A nanobody against a DUF2141 domain-containing protein

The target is a DUF2141 domain-containing protein from Alphaproteobacteria. The nanobody's site on it combines several strands, which offer aromatic side chains, with neighbouring loops rich in glycine and polar residues. All structures here are modelled, and every statement about binding is a prediction drawn from them, not a measurement.

Target sequence: MPCFKTAASAALVGLSPLAAQAAPLTFTLDGVEARGGKLYIGVQTEAQFMKDGGIAGEIVDAPAAGSQTFTFDVPEGRYSVSAWHDDNGNGVFDRAESGRPIDGWAMINGANLRGEPTFADVSVDVPAGGVSVSETLIYPIK

Starting nanobody sequence: QVQLQESGGGLVQAGGSLRLSCAASGSTSGIISMGWYRQAPGKQREFVAISTDDKTRYAGSVKGRFTISRDNAKNTVYLQMNSLEPEDTAVYYCNVNLFMNQYWGQGTQVTVSA

Folding the sequences together gives this model.
Amino acid sequence: MPCFKTAASAALVGLSPLAAQAAPLTFTLDGVEARGGKLYIGVQTEAQFMKDGGIAGEIVDAPAAGSQTFTFDVPEGRYSVSAWHDDNGNGVFDRAESGRPIDGWAMINGANLRGEPTFADVSVDVPAGGVSVSETLIYPIK
Amino acid sequence: QVQLQESGGGLVQAGGSLRLSCAASGSTSGIISMGWYRQAPGKQREFVAISTDDKTRYAGSVKGRFTISRDNAKNTVYLQMNSLEPEDTAVYYCNVNLFMNQYWGQGTQVTVSA
């Protein structure tokens, strides 16, 4: 008679179909002016782009002039990175009637934008080893 | 992505009070500010009040009479309007800001009779 071996260890490990490893996204923002108010940094997926607050971000009260560096741990993937300096502290991204920004702003790869940005225009891939990107804050003439 | 539900408008005599409410639902994480604007017939929409996590701001014409408050757990903003005057008659709009985007309510009518 053959012997049966019974091994009943239930593996509770469910396999997520596309579990992404977190990777460092480092963003250096140049050209910050000491204007008071708040500096907002936002990291958005394509689904979040221009629709909500994003997957990661930072708020800096009364940011110092010069360069500031931010690091976010995000899943591997593609993200836009944007900055907004709300220098009057009203909590509203101020735009002229034309839609042109009035507040200080930056978007990665956005220096040559001529119209409404697309996610493809202003996004970066974040691979497993991470990525470092930079952009300069633009203060439009009011 | 964000839906706004306004309530509390109506008709009131001068000197009276009303309390407006606006609840935000949907993708509400990352709301930076919630506030109120108003538009009287034949006039441009004008700022009334706004609340961030750490401060409130008011238009000069309503300061001292109107009070904005916010319940962050419910993503709801309130406008307590006291000592109402006929000049306060307008459609009042809820405004919510998520990062660089704004959302607007459909508006609620406030009418102040002499």

Residues are numbered sequentially along each chain, not by an antibody convention. At the start, the nanobody's CDR1 lies against target Asp52, Tyr40, Trp84 and Gly91, and its CDR2 reaches target Lys38, Asn88 and Asn90. CDR3 covers the strand surface and touches the target loops on either side. All changes are to the nanobody, and each trial is built on and compared with the best design so far, initially the starting sequence.

Trial 1. Changing asparagine 101 to phenylalanine and tyrosine 103 to arginine, both in CDR3, is predicted to be severely damaging. Asn101 originally rests against target Met50, and Tyr103 hydrogen-bonds to the backbone of target Lys51. The variant has no reliable pose. Added bulk beside the methionine or a positive charge near the lysine could be responsible.

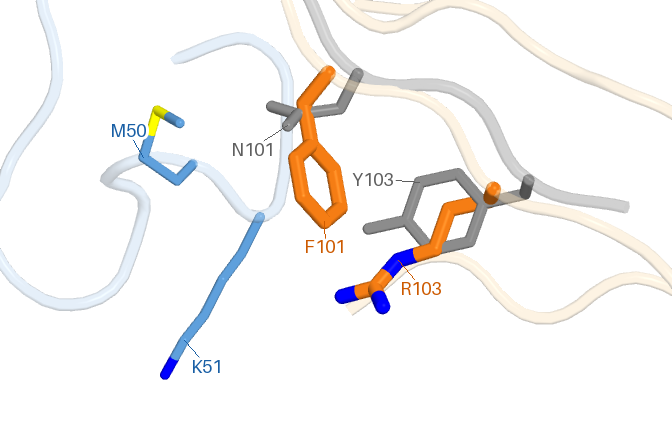
Asparagine 101 to phenylalanine and tyrosine 103 to arginine near target Met50 and Lys51, with old side chains gray, new ones orange and target residues blue. Dashes in these pictures mark polar contacts in a single prediction; a bond that most other predictions lack is treated as absent in the text.

Trial 2. With isoleucine 32 to leucine in CDR1 and phenylalanine 99 to isoleucine in CDR3, the design comes out far behind in the prediction. Ile32 sits on target Tyr40, Trp84 and Gly91, while Phe99 spreads over target Tyr40, Ile41, Gly42, Ser82 and Trp84. Both replacements are hydrophobic, yet the modelled placement becomes uncertain, suggesting that shape matters on this surface.

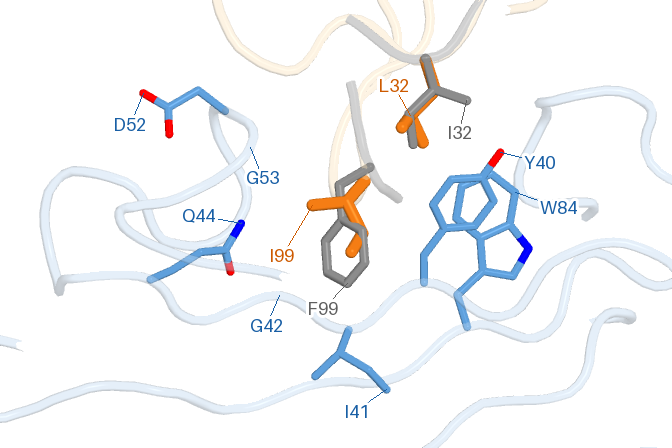
Isoleucine 32 to leucine and phenylalanine 99 to isoleucine, overlaid on the earlier pose, near target Tyr40, Gly42 and Trp84.

Trial 3. Tyrosine 103 to leucine, made alone, is inferior by the score. Leucine has no hydroxyl to keep the hydrogen bond to the backbone of target Lys51, and no dependable pose emerges. The tyrosine therefore appears to contribute, through that bond, its ring or both.

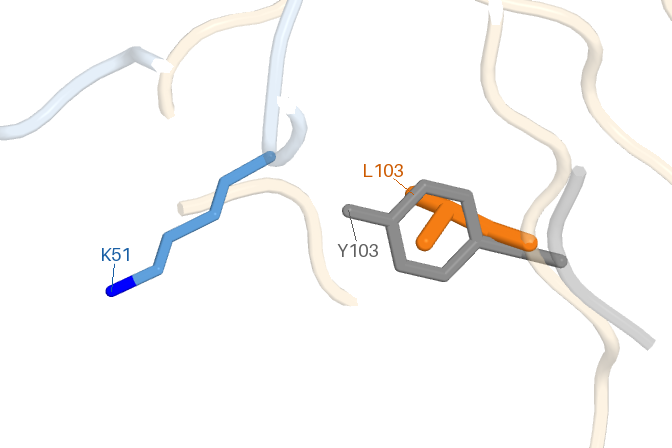
Tyrosine 103 to leucine beside target Lys51.

Trial 4. Serine 29 to threonine and serine 33 to histidine, both in CDR1, give a design predicted to bind much more weakly. Ser29 only grazes target Gly53, whereas Ser33 fits against target Gly91 and hydrogen-bonds to its backbone. The variant cannot be placed with confidence. A ring may be too large for so close an approach, although the threonine is not tested separately.

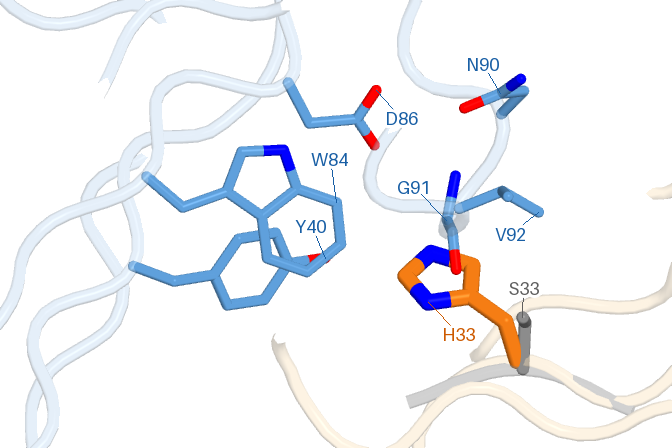
Serine 33 to histidine, overlaid on the earlier pose, near target Trp84, Asn90, Gly91 and Val92.

Trial 5. The pairing of phenylalanine 99 to leucine and tyrosine 103 to lysine is far inferior by the score. It removes both the ring lying on the target's strands and the hydroxyl directed at the backbone of target Lys51, and the model settles on no convincing complex. Leucine may cover the strands less well than a flat ring, but losing Tyr103 is already costly by itself.

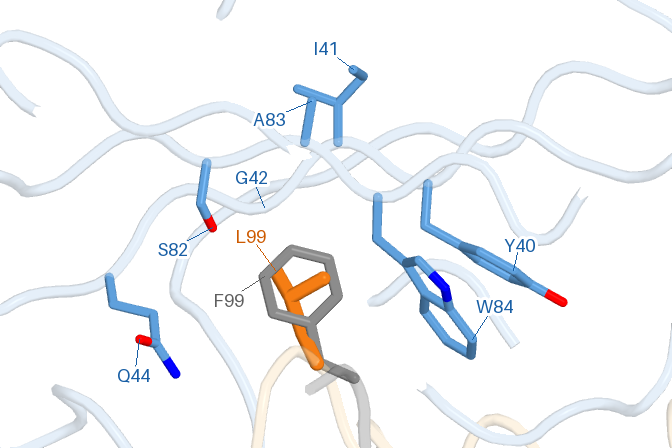
Phenylalanine 99 to leucine near target Tyr40, Ile41, Gly42, Ser82 and Trp84.

Trial 6. Serine 27 to alanine in CDR1, with lysine 55 to phenylalanine in CDR2, comes out behind in the prediction. Ser27 touches target Asp52, and Lys55 has no lasting contact with the target. The new pose is uncertain. Losing a hydroxyl beside an aspartate or exposing a hydrophobic ring could be unfavorable, but the contacts do not settle the cause.

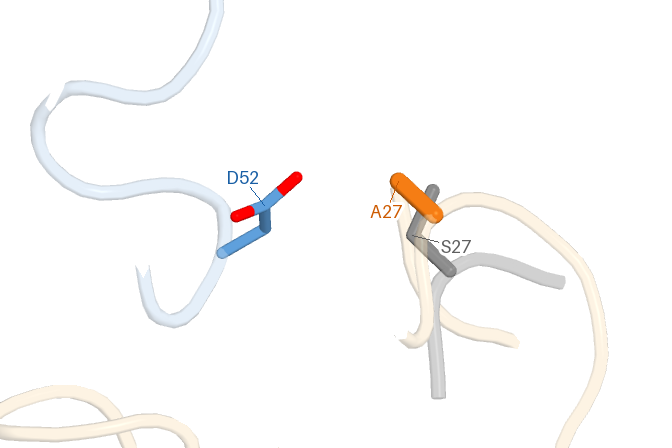
Serine 27 to alanine beside target Asp52.

Trial 7. Leucine 98 to asparagine, a single change in CDR3, is predicted to be severely damaging. Leu98 lies against target Asp52, and with asparagine the model finds no trustworthy arrangement. Although its neighbour on the target is charged, this position seems to need a nonpolar side chain, perhaps for close packing or to support the CDR3 loop.

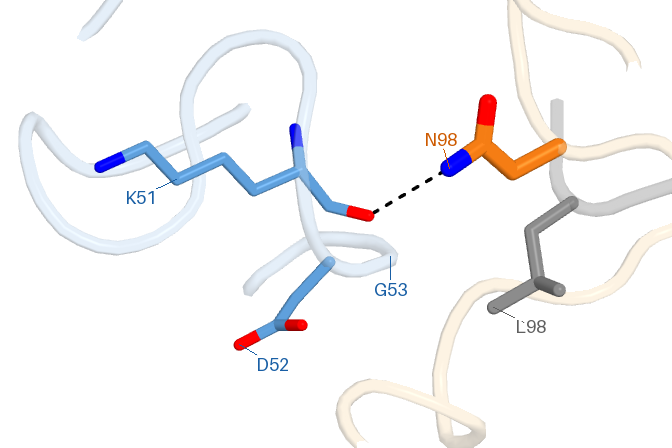
Leucine 98 to asparagine near target Lys51, Asp52 and Gly53.

Trial 8. Changing isoleucine 32 to threonine and, in CDR2, threonine 52 to leucine leaves the design far behind in the prediction. Ile32 provides a nonpolar surface for target Tyr40 and Trp84, while the nanobody's Thr52 just brushes target Asn90 and Gly91. No clear pose survives. A hydroxyl may suit the aromatic patch poorly, or leucine may crowd the loop.

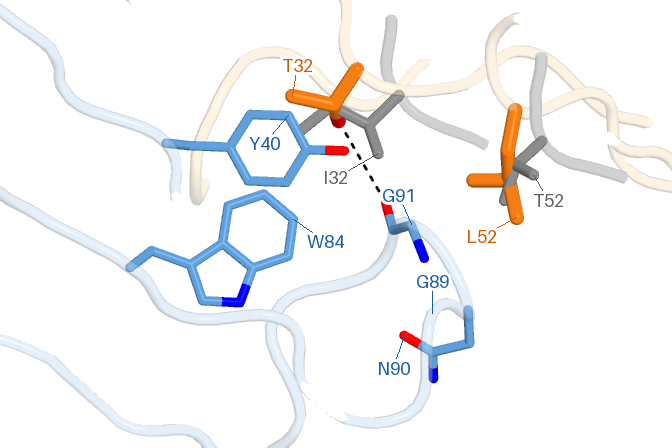
Isoleucine 32 to threonine and threonine 52 to leucine near target Tyr40, Trp84, Asn90 and Gly91.

Trial 9. Asparagine 101 to aspartate with tyrosine 103 to arginine is predicted to bind much more weakly. Two neutral residues that meet target Met50 and Lys51 become charged, and the complex is no longer confidently modelled. Aspartate keeps roughly the size of asparagine, so bulk at 101 is not needed for a large loss. The arginine shared with trial 1 could account for both results.

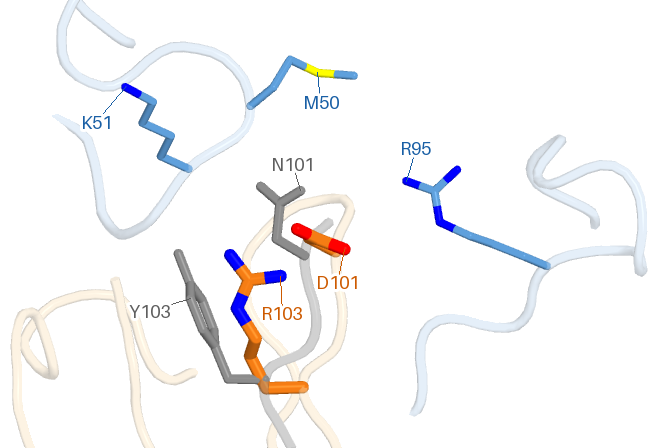
Asparagine 101 to aspartate and tyrosine 103 to arginine near target Met50, Lys51 and Arg95.

Trial 10. Serine 29 to threonine together with serine 33 to arginine is far inferior by the score. A long, charged side chain replaces the small one bonded to the backbone of target Gly91, and the variant lacks a reliable placement. Limited room at 33 would explain both this and trial 4, but the two also share Thr29.

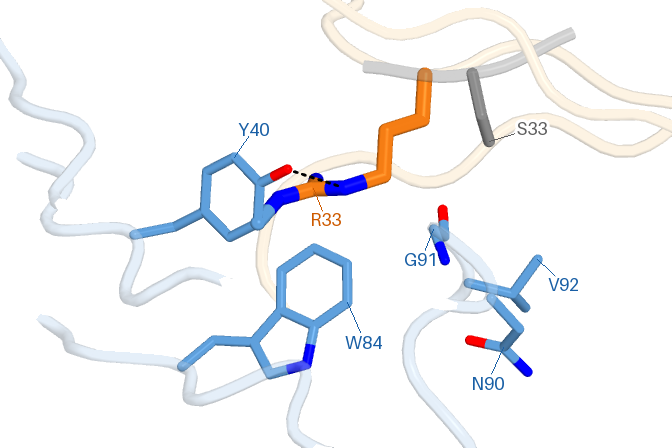
Serine 33 to arginine near target Tyr40, Trp84, Asn90, Gly91 and Val92.

Trial 11. On its own, phenylalanine 99 to tyrosine is predicted to be damaging. The ring that covers target Tyr40, Ile41, Gly42, Ser82 and Trp84 gains only a hydroxyl, yet the pose becomes doubtful. The fit is probably snug, with little room or no bonding partner for an added polar group.

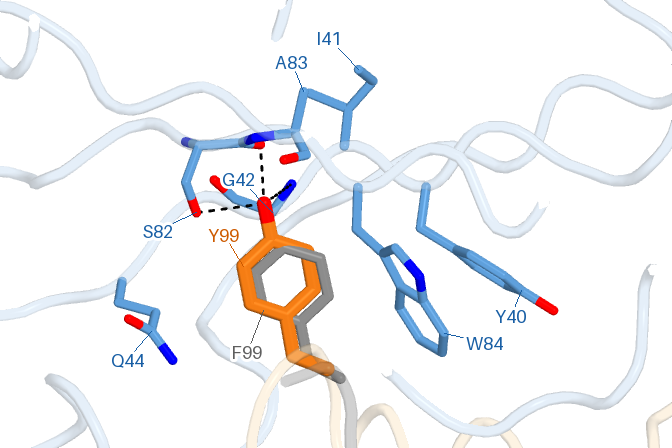
Phenylalanine 99 to tyrosine near target Tyr40, Gly42, Gln44, Ser82 and Trp84.

Trial 12. Lysine 55 to glycine with glutamine 102 to glutamate, in CDR3, comes out ahead in the prediction and becomes the best design so far. Position 55 makes no steady target contact before or after, and Glu102 gives up the glutamine's faint touch on target Val92 and Phe93. Elsewhere, the nanobody's Gln1 gains a backbone hydrogen bond to target Asp52. Direct contacts at the changed positions do not explain the gain, which may reflect loop shape or overall charge.

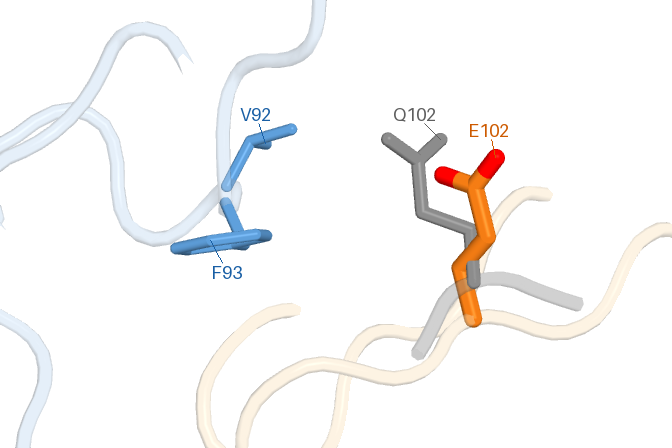
Glutamine 102 to glutamate near target Val92 and Phe93.

Trial 13. Serine 27 to tryptophan plus asparagine 101 to glutamine is predicted to be severely damaging. In the best design so far, Ser27 only skims target Asp52, while Asn101 rests on target Met50 and hydrogen-bonds to the backbone of Met50 and Lys51. The variant has no well-defined pose. Glutamine's extra carbon may push the amide out of position, or tryptophan may simply not fit.

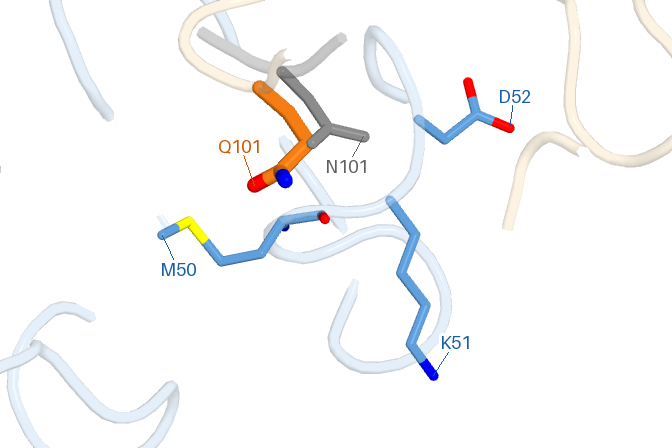
Asparagine 101 to glutamine near target Met50, Lys51 and Asp52.

Trial 14. Isoleucine 32 to valine is predicted to be advantageous and is carried forward. Valine keeps the same contacts with target Tyr40, Trp84 and Gly91. The nanobody's Ser29 now meets target Asp52 and hydrogen-bonds to the backbone of target Gly53 and Gly54. In exchange, Gln1 loses its bond to target Asp52, Asn101 its bond to target Met50, and Phe99 its packing on target Trp84. The smaller side chain may let CDR1 settle closer.

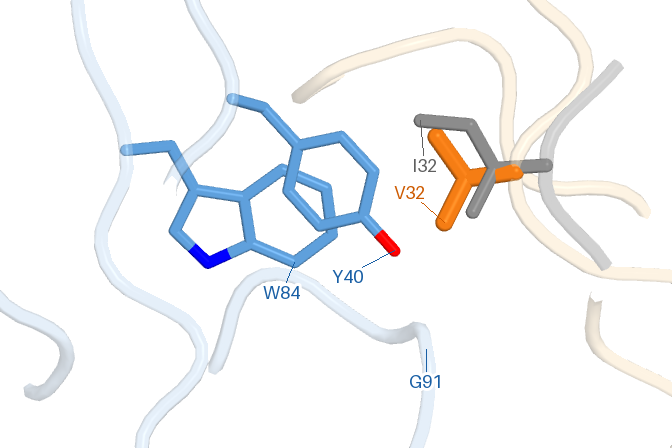
Isoleucine 32 to valine against target Tyr40, Trp84 and Gly91.

Trial 15. Two CDR3 changes, asparagine 95 to isoleucine and tyrosine 103 to aspartate, are together far inferior by the score. Asn95 has only a marginal contact with target Val92, while Tyr103 still bonds to the backbone of target Lys51. The model cannot place the variant reliably. Aspartate is short and ordinarily cannot donate a hydrogen bond, so it is probably a poor substitute, though the isoleucine may also contribute.

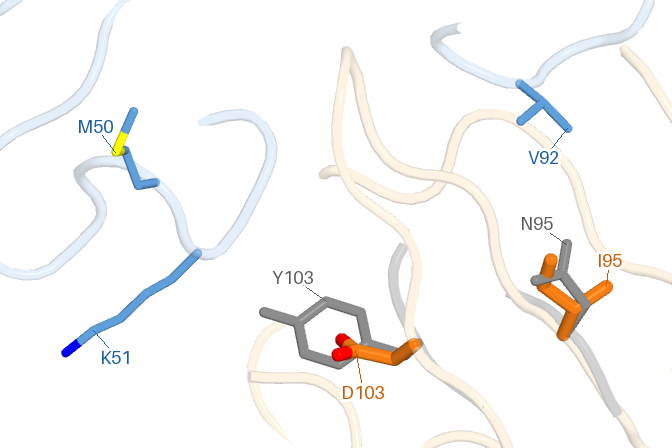
Tyrosine 103 to aspartate and asparagine 95 to isoleucine, overlaid on the earlier pose, near target Met50, Lys51 and Val92.

Trial 16. With serine 29 to aspartate and leucine 98 to valine, the nanobody is predicted to bind more tightly, and both changes are kept. Asp29 gives up the serine's contacts with target Asp52, Gly53 and Gly54, so these are evidently dispensable here. Val98 stays against target Asp52, and Phe99 gains a contact with target Gln44. Unlike the asparagine in trial 7, valine keeps position 98 nonpolar, but neither change can be credited alone.

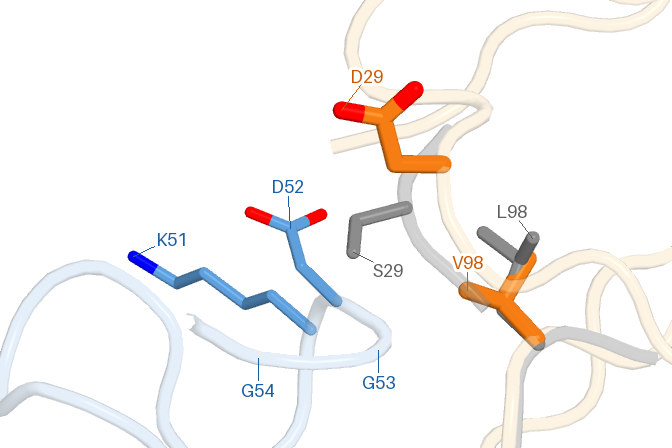
Serine 29 to aspartate and leucine 98 to valine near target Lys51, Asp52, Gly53 and Gly54.

Trial 17. Valine 32 to isoleucine and glutamate 102 to glutamine, both reversions, are predicted to be tolerated, coming out about level with the best design so far, which is retained. Ile32 meets target Tyr40, Trp84 and Gly91 just as valine does. Gln102 lightly touches target Val92 and Phe93, where glutamate grazes only Val92. Valine's earlier advantage may depend on the surrounding sequence, or the two reversions may offset each other.

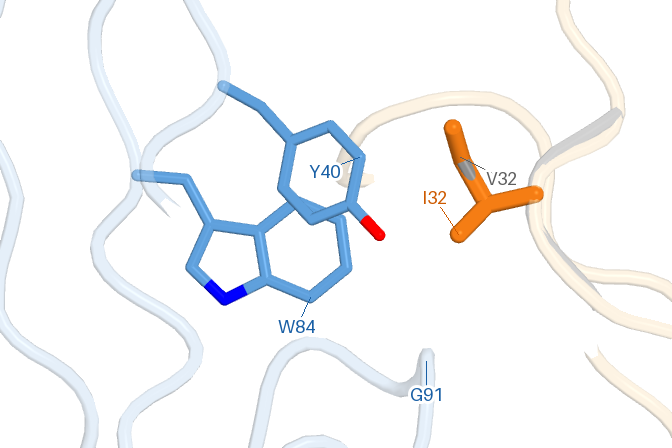
Valine 32 to isoleucine against target Tyr40, Trp84 and Gly91.

Trial 18. Valine 32 to leucine with serine 33 to valine comes out far behind in the prediction. Leucine moves the branch point of the side chain facing target Tyr40 and Trp84, and valine at 33 removes the hydroxyl that bonds to the backbone of target Gly91. No credible pose results. Either change could be responsible, since neither is tested alone.

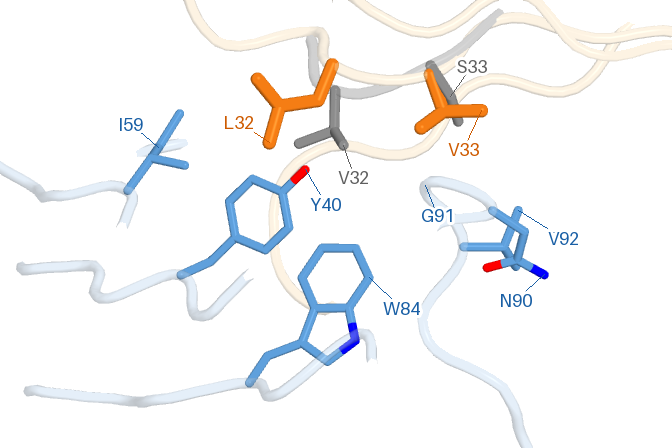
Valine 32 to leucine and serine 33 to valine, overlaid on the earlier pose, near target Tyr40, Trp84, Gly91 and Val92.

The best design overall comes from trial 16. It carries serine 29 to aspartate, isoleucine 32 to valine, lysine 55 to glycine, leucine 98 to valine and glutamine 102 to glutamate. It is far superior to the start by the score, and its interface is confidently modelled.

Final nanobody sequence: QVQLQESGGGLVQAGGSLRLSCAASGSTDGIVSMGWYRQAPGKQREFVAISTDDGTRYAGSVKGRFTISRDNAKNTVYLQMNSLEPEDTAVYYCNVNVFMNEYWGQGTQVTVSA

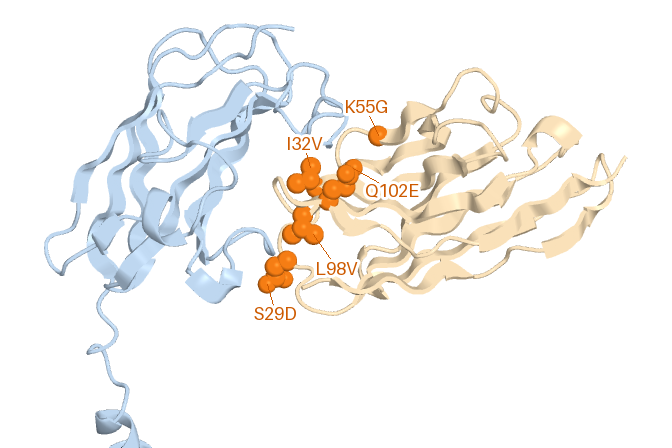
The whole final complex, with the target pale blue, the nanobody pale orange and the side chains that differ from the start as orange spheres.

For this target, the predictions favor a closely fitted hydrophobic centre. It consists of the nanobody's Phe99 over target Tyr40, Ile41, Gly42, Gln44 and Ser82, valine or isoleucine at 32 against target Tyr40, Trp84 and Gly91, and a nonpolar residue such as valine at 98 beside target Asp52. Around it, they favor neutral polar side chains that meet the target's loops: Ser33 at the backbone of Gly91, Tyr103 at the backbone of Lys51, and Asn101 against Met50 and Lys51. The final model also has nanobody Met100 on target Trp84 and Phe93, Asp54 in a salt bridge with target Lys38, and Arg57 bonded to the backbone of target Asn88 and Gly89, though no trial tests these.

The clearest things to avoid, each tested alone, are asparagine at 98, tyrosine at 99 and leucine at 103. Paired changes also argue, less directly, against leucine or threonine at 32, aliphatic residues at 99, charge at 103, and replacing Ser27, Ser33 or Asn101. The predicted gains accompany small trims to nonpolar side chains and changes at the edge of the interface, with Phe99 and the backbone-binding Ser33 and Tyr103 left in place.